# Mutating a nanobody against a chemosensory protein

Target, a chemosensory protein from Obtectomera: MTFLKCILGLGKCTAEGRELKSHITDALENECAKCTEKQKDGVKYVMKHMIKYKVDDWKKLTDKYDPENKYRTKYENQLREVEA

Starting nanobody: QVQLVESGGGSVQAGGSLRLSCVASGDTLSILVLGWFRQAPGKEREGVAALLVYSGSTYYADSVKGRFTVSLDNAKNTVYLQMNSLKPEDTALYYCAALTDDLSLTLDPEEYDYWGQGTQVTVSA

Computed backbone of the complex, before any changes:
Amino acid sequence: MTFLKCILGLGKCTAEGRELKSHITDALENECAKCTEKQKDGVKYVMKHMIKYKVDDWKKLTDKYDPENKYRTKYENQLREVEA
Amino acid sequence: QVQLVESGGGSVQAGGSLRLSCVASGDTLSILVLGWFRQAPGKEREGVAALLVYSGSTYYADSVKGRFTVSLDNAKNTVYLQMNSLKPEDTALYYCAALTDDLSLTLDPEEYDYWGQGTQVTVSA
Repeated sequence: MTFLKCILGLGKCTAEGRELKSHITDALENECAKCTEKQKDGVKYVMKHMIKYKVDDWKKLTDKYDPENKYRTKYENQLREVEA
Repeated sequence: QVQLVESGGGSVQAGGSLRLSCVASGDTLSILVLGWFRQAPGKEREGVAALLVYSGSTYYADSVKGRFTVSLDNAKNTVYLQMNSLKPEDTALYYCAALTDDLSLTLDPEEYDYWGQGTQVTVSA
């Protein structure tokens, strides 16, 4: 998945990927302190998607940006609920 | 495993308006991009509009920019295509499509994983 390489700093980013990288890293480092409410909603959607469908990639991302688990478990508990 | 069902097609005179709907079901959290495509008789399928689900960012083909608006109602899992100032050239079978692999705001049909059955739009002179 090319957008994961982008947000991990391992590959090129599209414009959409750079925007996501900025907000998802803020979510994992600072609980989205720099996000607007709409950006928080969007980041939550992407995190829900990764937790459900890209769990190995989610672990790589959180290991990089939240290595001390300040927020990862909180997000997993809040966002694990699956929309059917 | 995403299902997409379009509706709202029909016949309209040039200058008129129609709103297409596409209801998504199944693994809807897997959807990263929603797109509208169209295919006129004897022509290749072409991209019309795309929307990035997480941000609401949109991209339009030059031929429809300013006349068509794509929007999303997350609560209803429904993407809309508002078509204004319709021209006979807009006559086509319109498709809704979902991209689940990547965050790419693209009008390339080869990138999209799931497709609806299509809804016919006919614009008379």

The site is mostly helical. The nanobody's CDR1 loop lies against the target's Tyr45, His49 and Tyr53, CDR2 reaches Glu16 and Leu20, and CDR3 meets Thr2 and Phe3 at the target's N-terminus. Numbering is sequential along each chain, with no antibody scheme.

Every structure and effect described here is computed rather than measured. Each design is compared with the parent sequence, the best so far, and its mutations are dropped unless it becomes the new parent.

## L29H+L32P

Is binding to the target enhanced by L29H+L32P?

Prediction: No, greatly diminished. In the parent, CDR1's Leu29 nestles among the target's Tyr45, Lys48, His49, Lys52 and Tyr53, while Leu32 rests on His49. The variant has no reliable pose. Polar histidine may suit that pocket poorly, or proline may distort the loop.

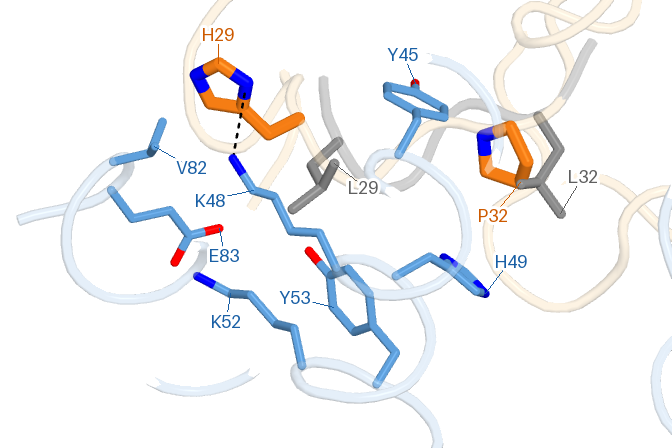
L29H+L32P near the target's Tyr45, His49 and Tyr53, with old side chains gray, new ones orange and target residues blue. In every panel, a dashed line is a polar contact in that particular model; the description keeps to bonds found in a majority of the models.

## S30Q+L103I

Does S30Q+L103I outperform the parent sequence at binding?

Prediction: Yes, it outperforms. CDR1's Gln30 lies against the target's Tyr53, as serine did. CDR3's Ile103 keeps the target's Phe3 but gives up Leu20. Glutamine could cover more of the tyrosine ring, though the contacts do not explain the gain. Both mutations carry forward.

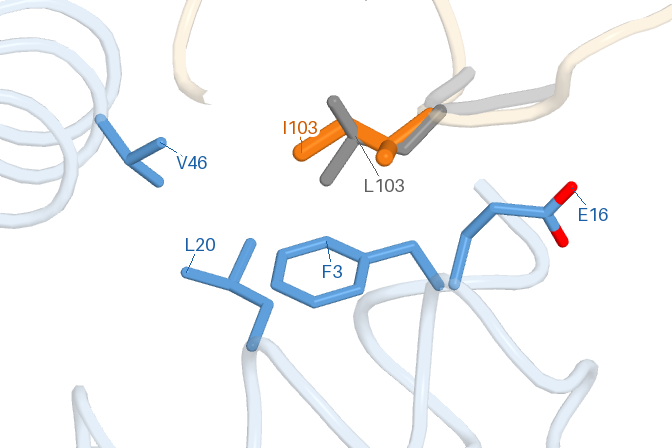
L103I with the target's Phe3, Glu16, Leu20 and Val46.

## G26K+S55N+S57H

Where does G26K+S55N+S57H land relative to the parent sequence?

Prediction: Above it. None of the replaced residues had a stable target contact, nor does Lys26. In CDR2, Asn55 now hydrogen-bonds to the target's Glu19, as does Tyr54, and His57 grazes Glu16. Longer hydrogen-bond donors plausibly suit this acidic patch, although no mutation is tested alone. All three are kept.

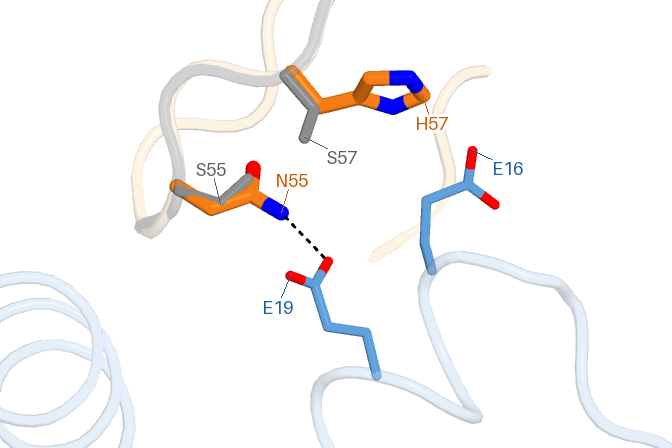
S55N and S57H with the target's Glu16 and Glu19.

## L105E

Does L105E enhance binding to the target?

Prediction: Yes, it does. CDR3's residue 105 sits against the target's Glu16 before and after, and pairing like charges would hardly explain a gain. The benefit may be indirect: the binder's Asn55 and His57 now hydrogen-bond to Glu16, while the bonds to the target's Glu19 lapse. Glu105 joins the parent sequence.

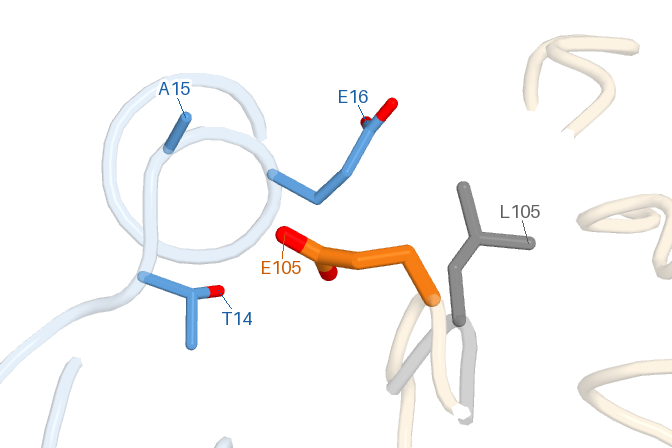
L105E with the target's Thr14, Ala15 and Glu16.

## L29F+T100I+D102N

Does L29F+T100I+D102N outperform the parent sequence?

Prediction: No, it underperforms badly. The binder's Phe29 holds none of leucine's pocket contacts. Ile100 only brushes the target's His49, losing threonine's backbone bond to Lys54. Asn102 bonds to the backbone of the target's Met1 and Phe3 but loses aspartate's bond to Thr2. With both CDR1 and CDR3 disturbed, no single cause stands out.

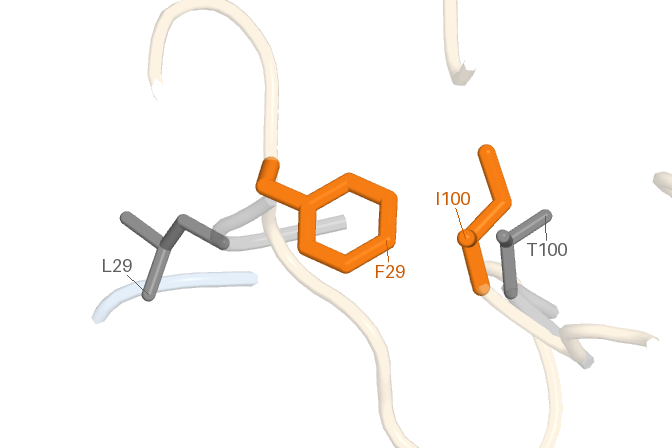
L29F and T100I, with the old binder laid onto the new pose and no target residue near enough to draw.

## L52K+D101A+E105D

Where does L52K+D101A+E105D land against the parent sequence?

Prediction: Far below it. The parent's Leu52 and Glu105 lean on the target's Glu16, and Asp101 skims Met1, Phe3 and Lys54. Lysine might seem a natural partner for glutamate, but the variant yields no trustworthy pose from which to judge any of the mutations.

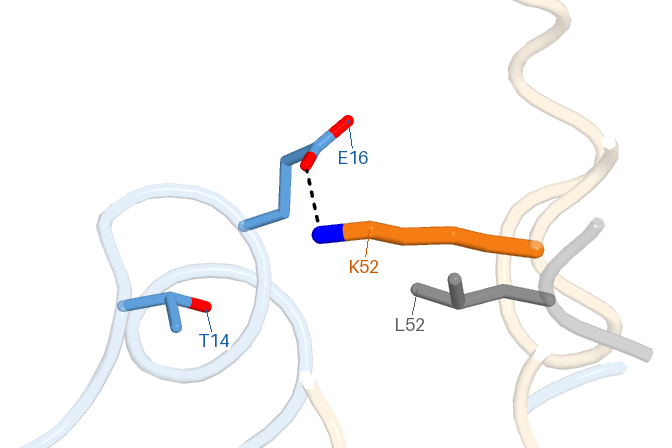
L52K with the target's Thr14 and Glu16.

## Y54M

Is binding enhanced by Y54M?

Prediction: No, diminished. CDR2's Met54 meets the same target residues as tyrosine: Leu20, Gly42 and Val46. Elsewhere, the binder's Asp102 stops packing against the target's Phe3. A slim, flexible side chain probably fills the nonpolar patch less well than a rigid ring.

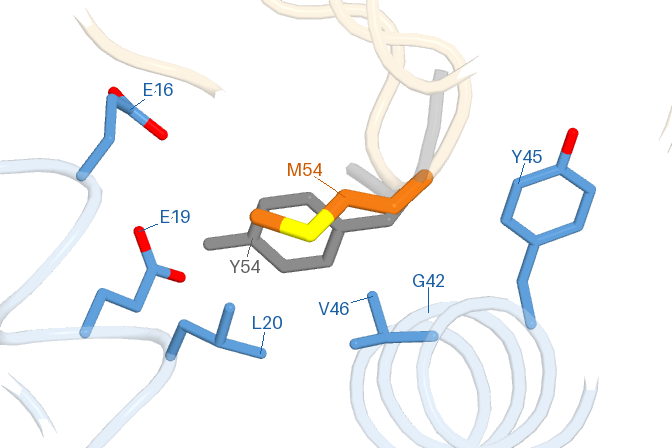
Y54M with the target's Leu20, Gly42, Tyr45 and Val46.

## N55Y+D102A

Does N55Y+D102A bind better than the parent sequence?

Prediction: No, it underperforms by a wide margin. The binder's Tyr55 trades asparagine's bond to the target's Glu16 for contacts with Glu19, His23, Lys38, Gln39 and Gly42. Ala102 cannot make aspartate's side-chain bonds to the target's Thr2 and Phe3 backbone. The broader CDR2 contact apparently fails to offset these polar losses.

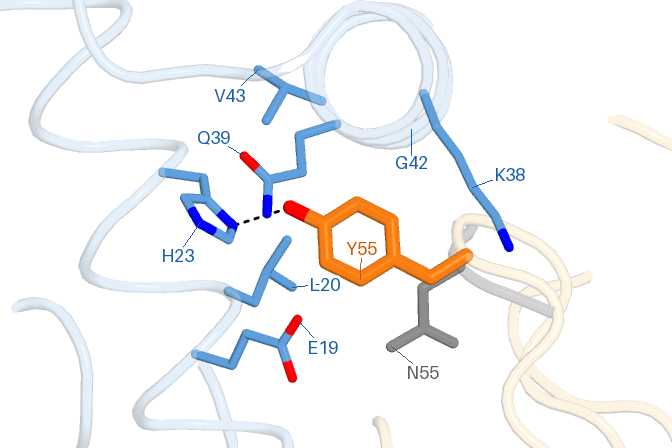
N55Y with the target's Glu19, His23, Lys38, Gln39 and Gly42.

## Q30Y+H57K+T100E

Where does Q30Y+H57K+T100E land relative to the parent sequence?

Prediction: Far below it. The binder's residue 30 shifts from the target's Tyr53 to Val46 and His49. Lys57 replaces histidine's hydrogen bond to the target's Glu16 with salt bridges to Glu16 and Glu19. However, Glu100 loses threonine's backbone bond to the target's Lys54, and Asp102 lets go of Thr2. Favorable charge pairing seems insufficient when other loops slip.

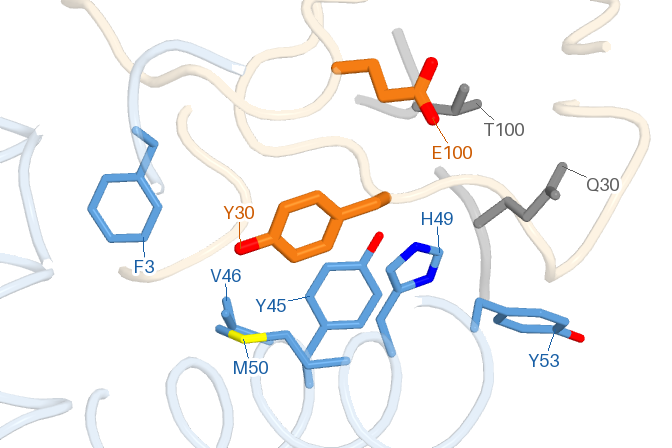
Q30Y and T100E with the target's Phe3, Val46, His49 and Tyr53.

## L29F+I31M

Does L29F+I31M enhance binding to the target?

Prediction: No, binding is diminished. The binder's Met31 preserves isoleucine's backbone bond to the target's Tyr45. Phe29 keeps the target's Tyr45, Lys48 and His49 but misses Lys52 and Tyr53. The ring may fit this pocket less well than leucine, though methionine could share the cost.

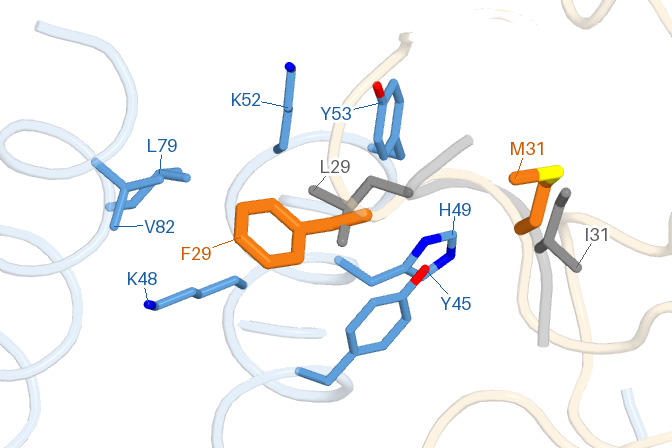
L29F+I31M with the target's Tyr45, Lys48, His49, Lys52 and Tyr53.

## Y54W+L99D

Does Y54W+L99D outperform the parent sequence at binding?

Prediction: Yes, it outperforms. CDR2's Trp54 retains tyrosine's contacts with the target's Leu20, Gly42 and Val46 and extends to Glu19. The binder's residue 99 has no lasting target contact in either form. A larger ring covering more of the helical surface is a plausible explanation, but an indirect effect of Asp99 cannot be excluded. Both carry forward.

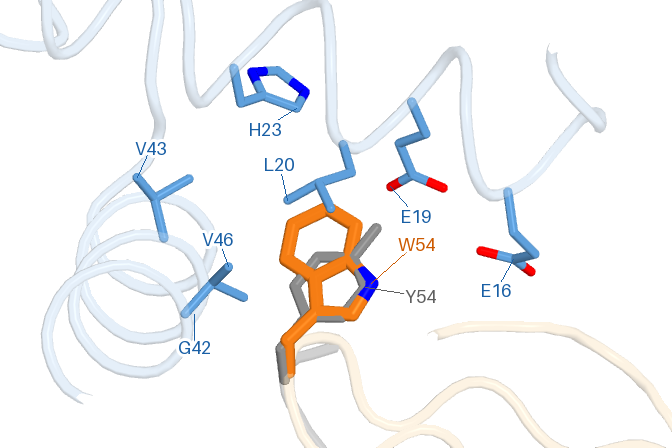
Y54W with the target's Glu19, Leu20, Gly42 and Val46.

## T28N+L32I+D101I

Where does T28N+L32I+D101I land against the parent sequence?

Prediction: Far below it. The parent's Thr28 bonds through its backbone to the target's Tyr45, Leu32 now spans Phe3 and His49, and Asp101 lightly touches Phe3 and Lys54. The variant finds no dependable pose, so contacts cannot identify the cause.

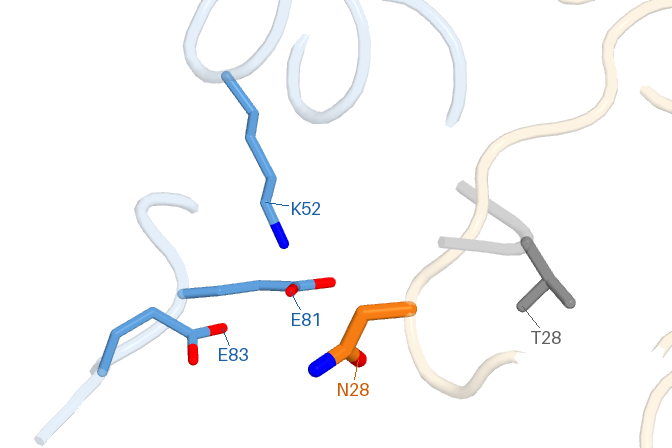
T28N near the target's Lys52, Glu81 and Glu83, with the variant laid onto the earlier design's pose.

## L29I+L32G+D102A

Is binding to the target enhanced by L29I+L32G+D102A?

Prediction: No, greatly diminished. Isoleucine reshapes the binder's Leu29, whose pocket now includes the target's Glu81. Glycine removes the side chain spanning the target's Phe3 and His49, and alanine removes the carboxylate bonded to Phe3's backbone. No convincing pose emerges, perhaps because several anchors change together.

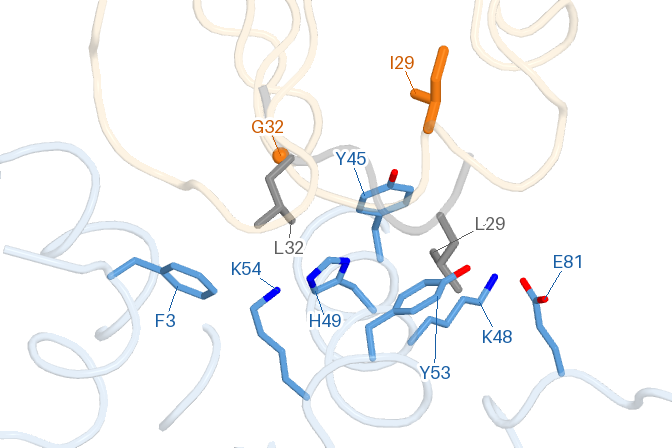
L29I and L32G near the target's Phe3, Tyr45 and His49, with the variant laid onto the earlier design's pose.

## L29F+I103A

Does L29F+I103A outperform the parent sequence?

Prediction: No, it underperforms. The binder's Phe29 reaches the target's Val82 but no longer packs against His49, Lys52, Tyr53 or Glu81. Ala103 still meets the target's Phe3, with less surface than isoleucine offers. Either change could loosen the fit.

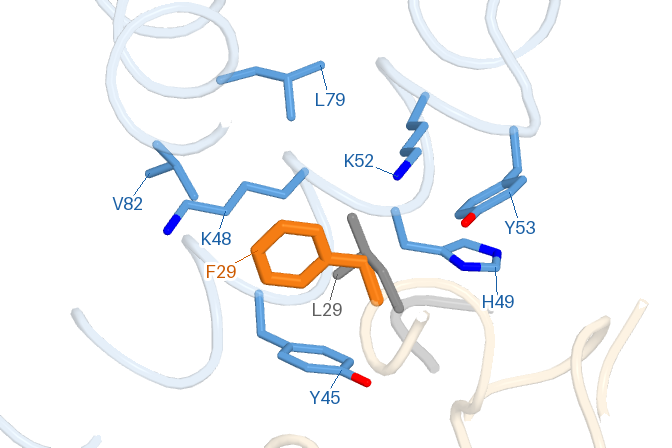
L29F with the target's Tyr45, Lys48, His49 and Val82.

## L29F+Y59L

Where does L29F+Y59L land relative to the parent sequence?

Prediction: Below it. The binder's Phe29 exchanges the target's Lys52, Tyr53 and Glu81 for Leu79 and Val82. In CDR2, Tyr59 rested on the target's Glu16 and hydrogen-bonded to it, whereas Leu59 has no hydroxyl and makes no steady contact. Both changes may contribute.

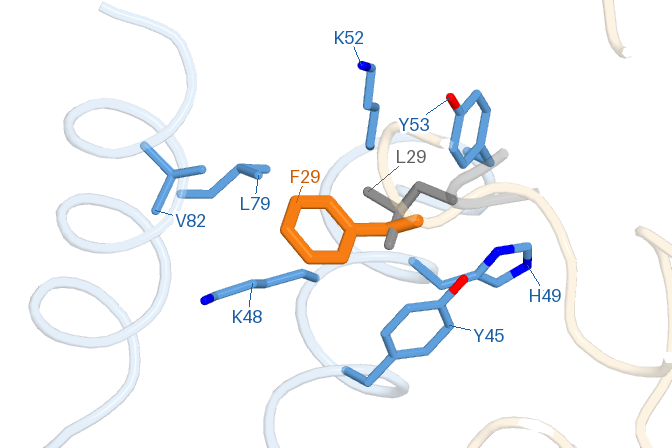
L29F with the target's Tyr45, His49, Leu79 and Val82.

## D102L

Does D102L enhance binding to the target?

Prediction: No, binding is sharply diminished. CDR3's Asp102 lay against the target's Thr2 and Phe3, its side chain bonding to Phe3's backbone. Leu102 packs against Phe3 and Val46 and bonds only backbone to backbone, while the binder's Leu32 and Ile103 both lose Phe3. This lone mutation suggests that aspartate organizes the grip on the target's N-terminus in a way nonpolar packing cannot.

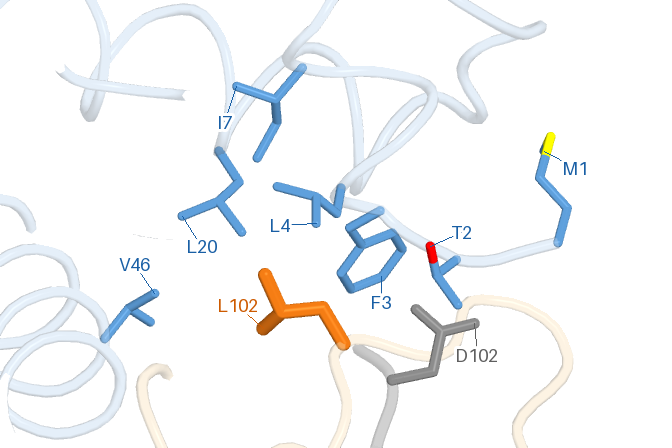
D102L with the target's Thr2, Phe3 and Val46.

## I31W+L32Q

Does I31W+L32Q bind better than the parent sequence?

Prediction: No, it underperforms severely. The parent's Ile31 bonds through its backbone to the target's Tyr45, and Leu32 lies against Phe3 and His49. The variant settles into no reliable pose. Tryptophan may crowd the loop, or polar glutamine may be a poor partner for those rings.

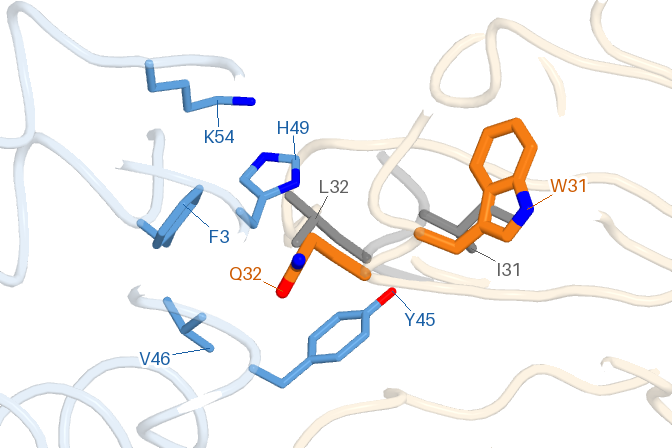
I31W+L32Q near the target's Phe3, Tyr45 and His49, with the variant laid onto the earlier design's pose.

## L32I+E105R

Where does L32I+E105R land against the parent sequence?

Prediction: Far below it. The binder's Ile32 keeps the target's His49 but loses Phe3, and Asp102 loses its bond to Phe3's backbone. Glu105 only skirted the target's Thr14 and Glu16, and Arg105 gains no stable contact despite its opposite charge. A weaker hold on Phe3 may be the cause.

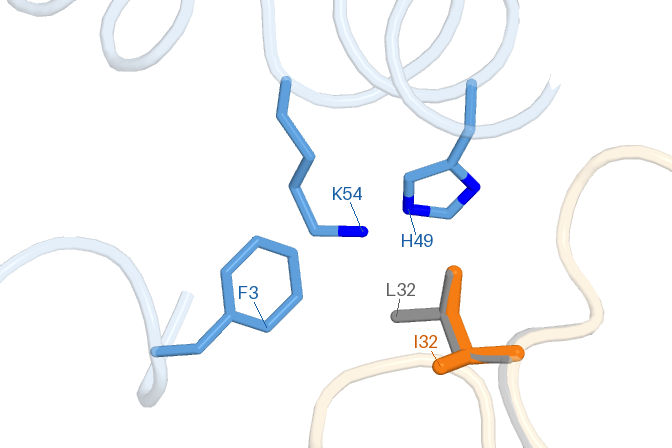
L32I with the target's Phe3, His49 and Lys54.

## L32F+Y59V

Is binding to the target enhanced by L32F+Y59V?

Prediction: No, greatly diminished. The binder's Phe32 adds the target's Met1 to leucine's contacts, but Leu29 stops packing against His49, Lys52 and Tyr53. Val59 forfeits tyrosine's hold on the target's Glu16. The bulkier ring may displace CDR1 just as CDR2 loses a hydrogen bond.

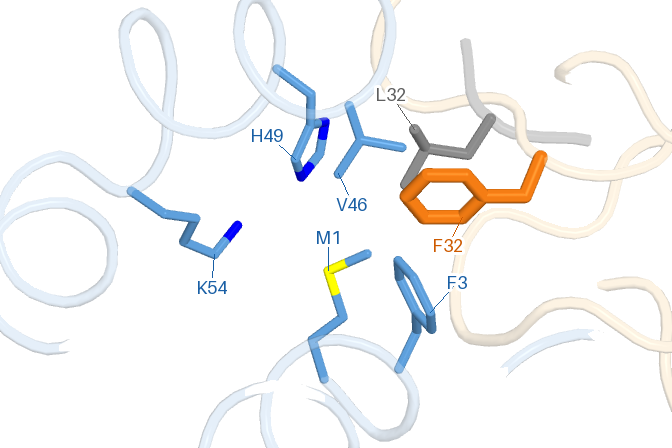
L32F with the target's Met1, Phe3 and His49.

## The best design

The best design comes from the Y54W+L99D step and carries G26K+S30Q+Y54W+S55N+S57H+L99D+L103I+L105E. It is predicted to bind far better than the starting nanobody, and its modelled interface is confident.

Final sequence: QVQLVESGGGSVQAGGSLRLSCVASKDTLQILVLGWFRQAPGKEREGVAALLVWNGHTYYADSVKGRFTVSLDNAKNTVYLQMNSLKPEDTALYYCAADTDDISETLDPEEYDYWGQGTQVTVSA

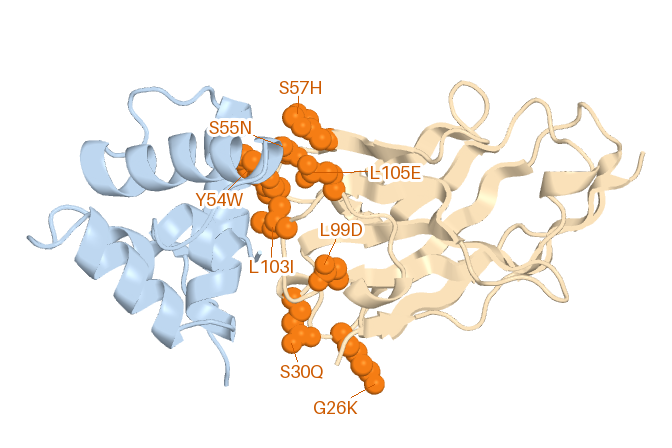
The final complex, with the target pale blue, the binder pale orange and side chains that differ from the start as orange spheres.

## What this target wants from a binder

In CDR1, the predictions favor Leu29 in the pocket around the target's Tyr45, His49 and Tyr53, and Leu32 between Phe3 and His49. Every design replacing either leucine fares worse, though always with other mutations present. The backbones of binder residues 28 to 31 add hydrogen bonds to the target's Tyr45 and His49.

In CDR2, they favor a large aromatic at position 54 over the target's Leu20, Gly42 and Val46, with tryptophan in the best design and methionine weaker than tyrosine. The binder's Asn55, His57 and Tyr59 surround the target's Glu16 with hydrogen-bonding groups.

In CDR3, they favor Asp102 against the target's Thr2 and Phe3, with nonpolar Ile103 alongside and Thr100's backbone bonded to the target's Lys54. Glutamate beats leucine at binder position 105.

They argue against replacing Asp102, reshaping the CDR1 leucines or removing Tyr59. They also caution against relying on charge alone: designs with lysine or arginine at binder positions 52, 57 or 105, near the target's Glu16, all score far lower, although each carries other mutations too.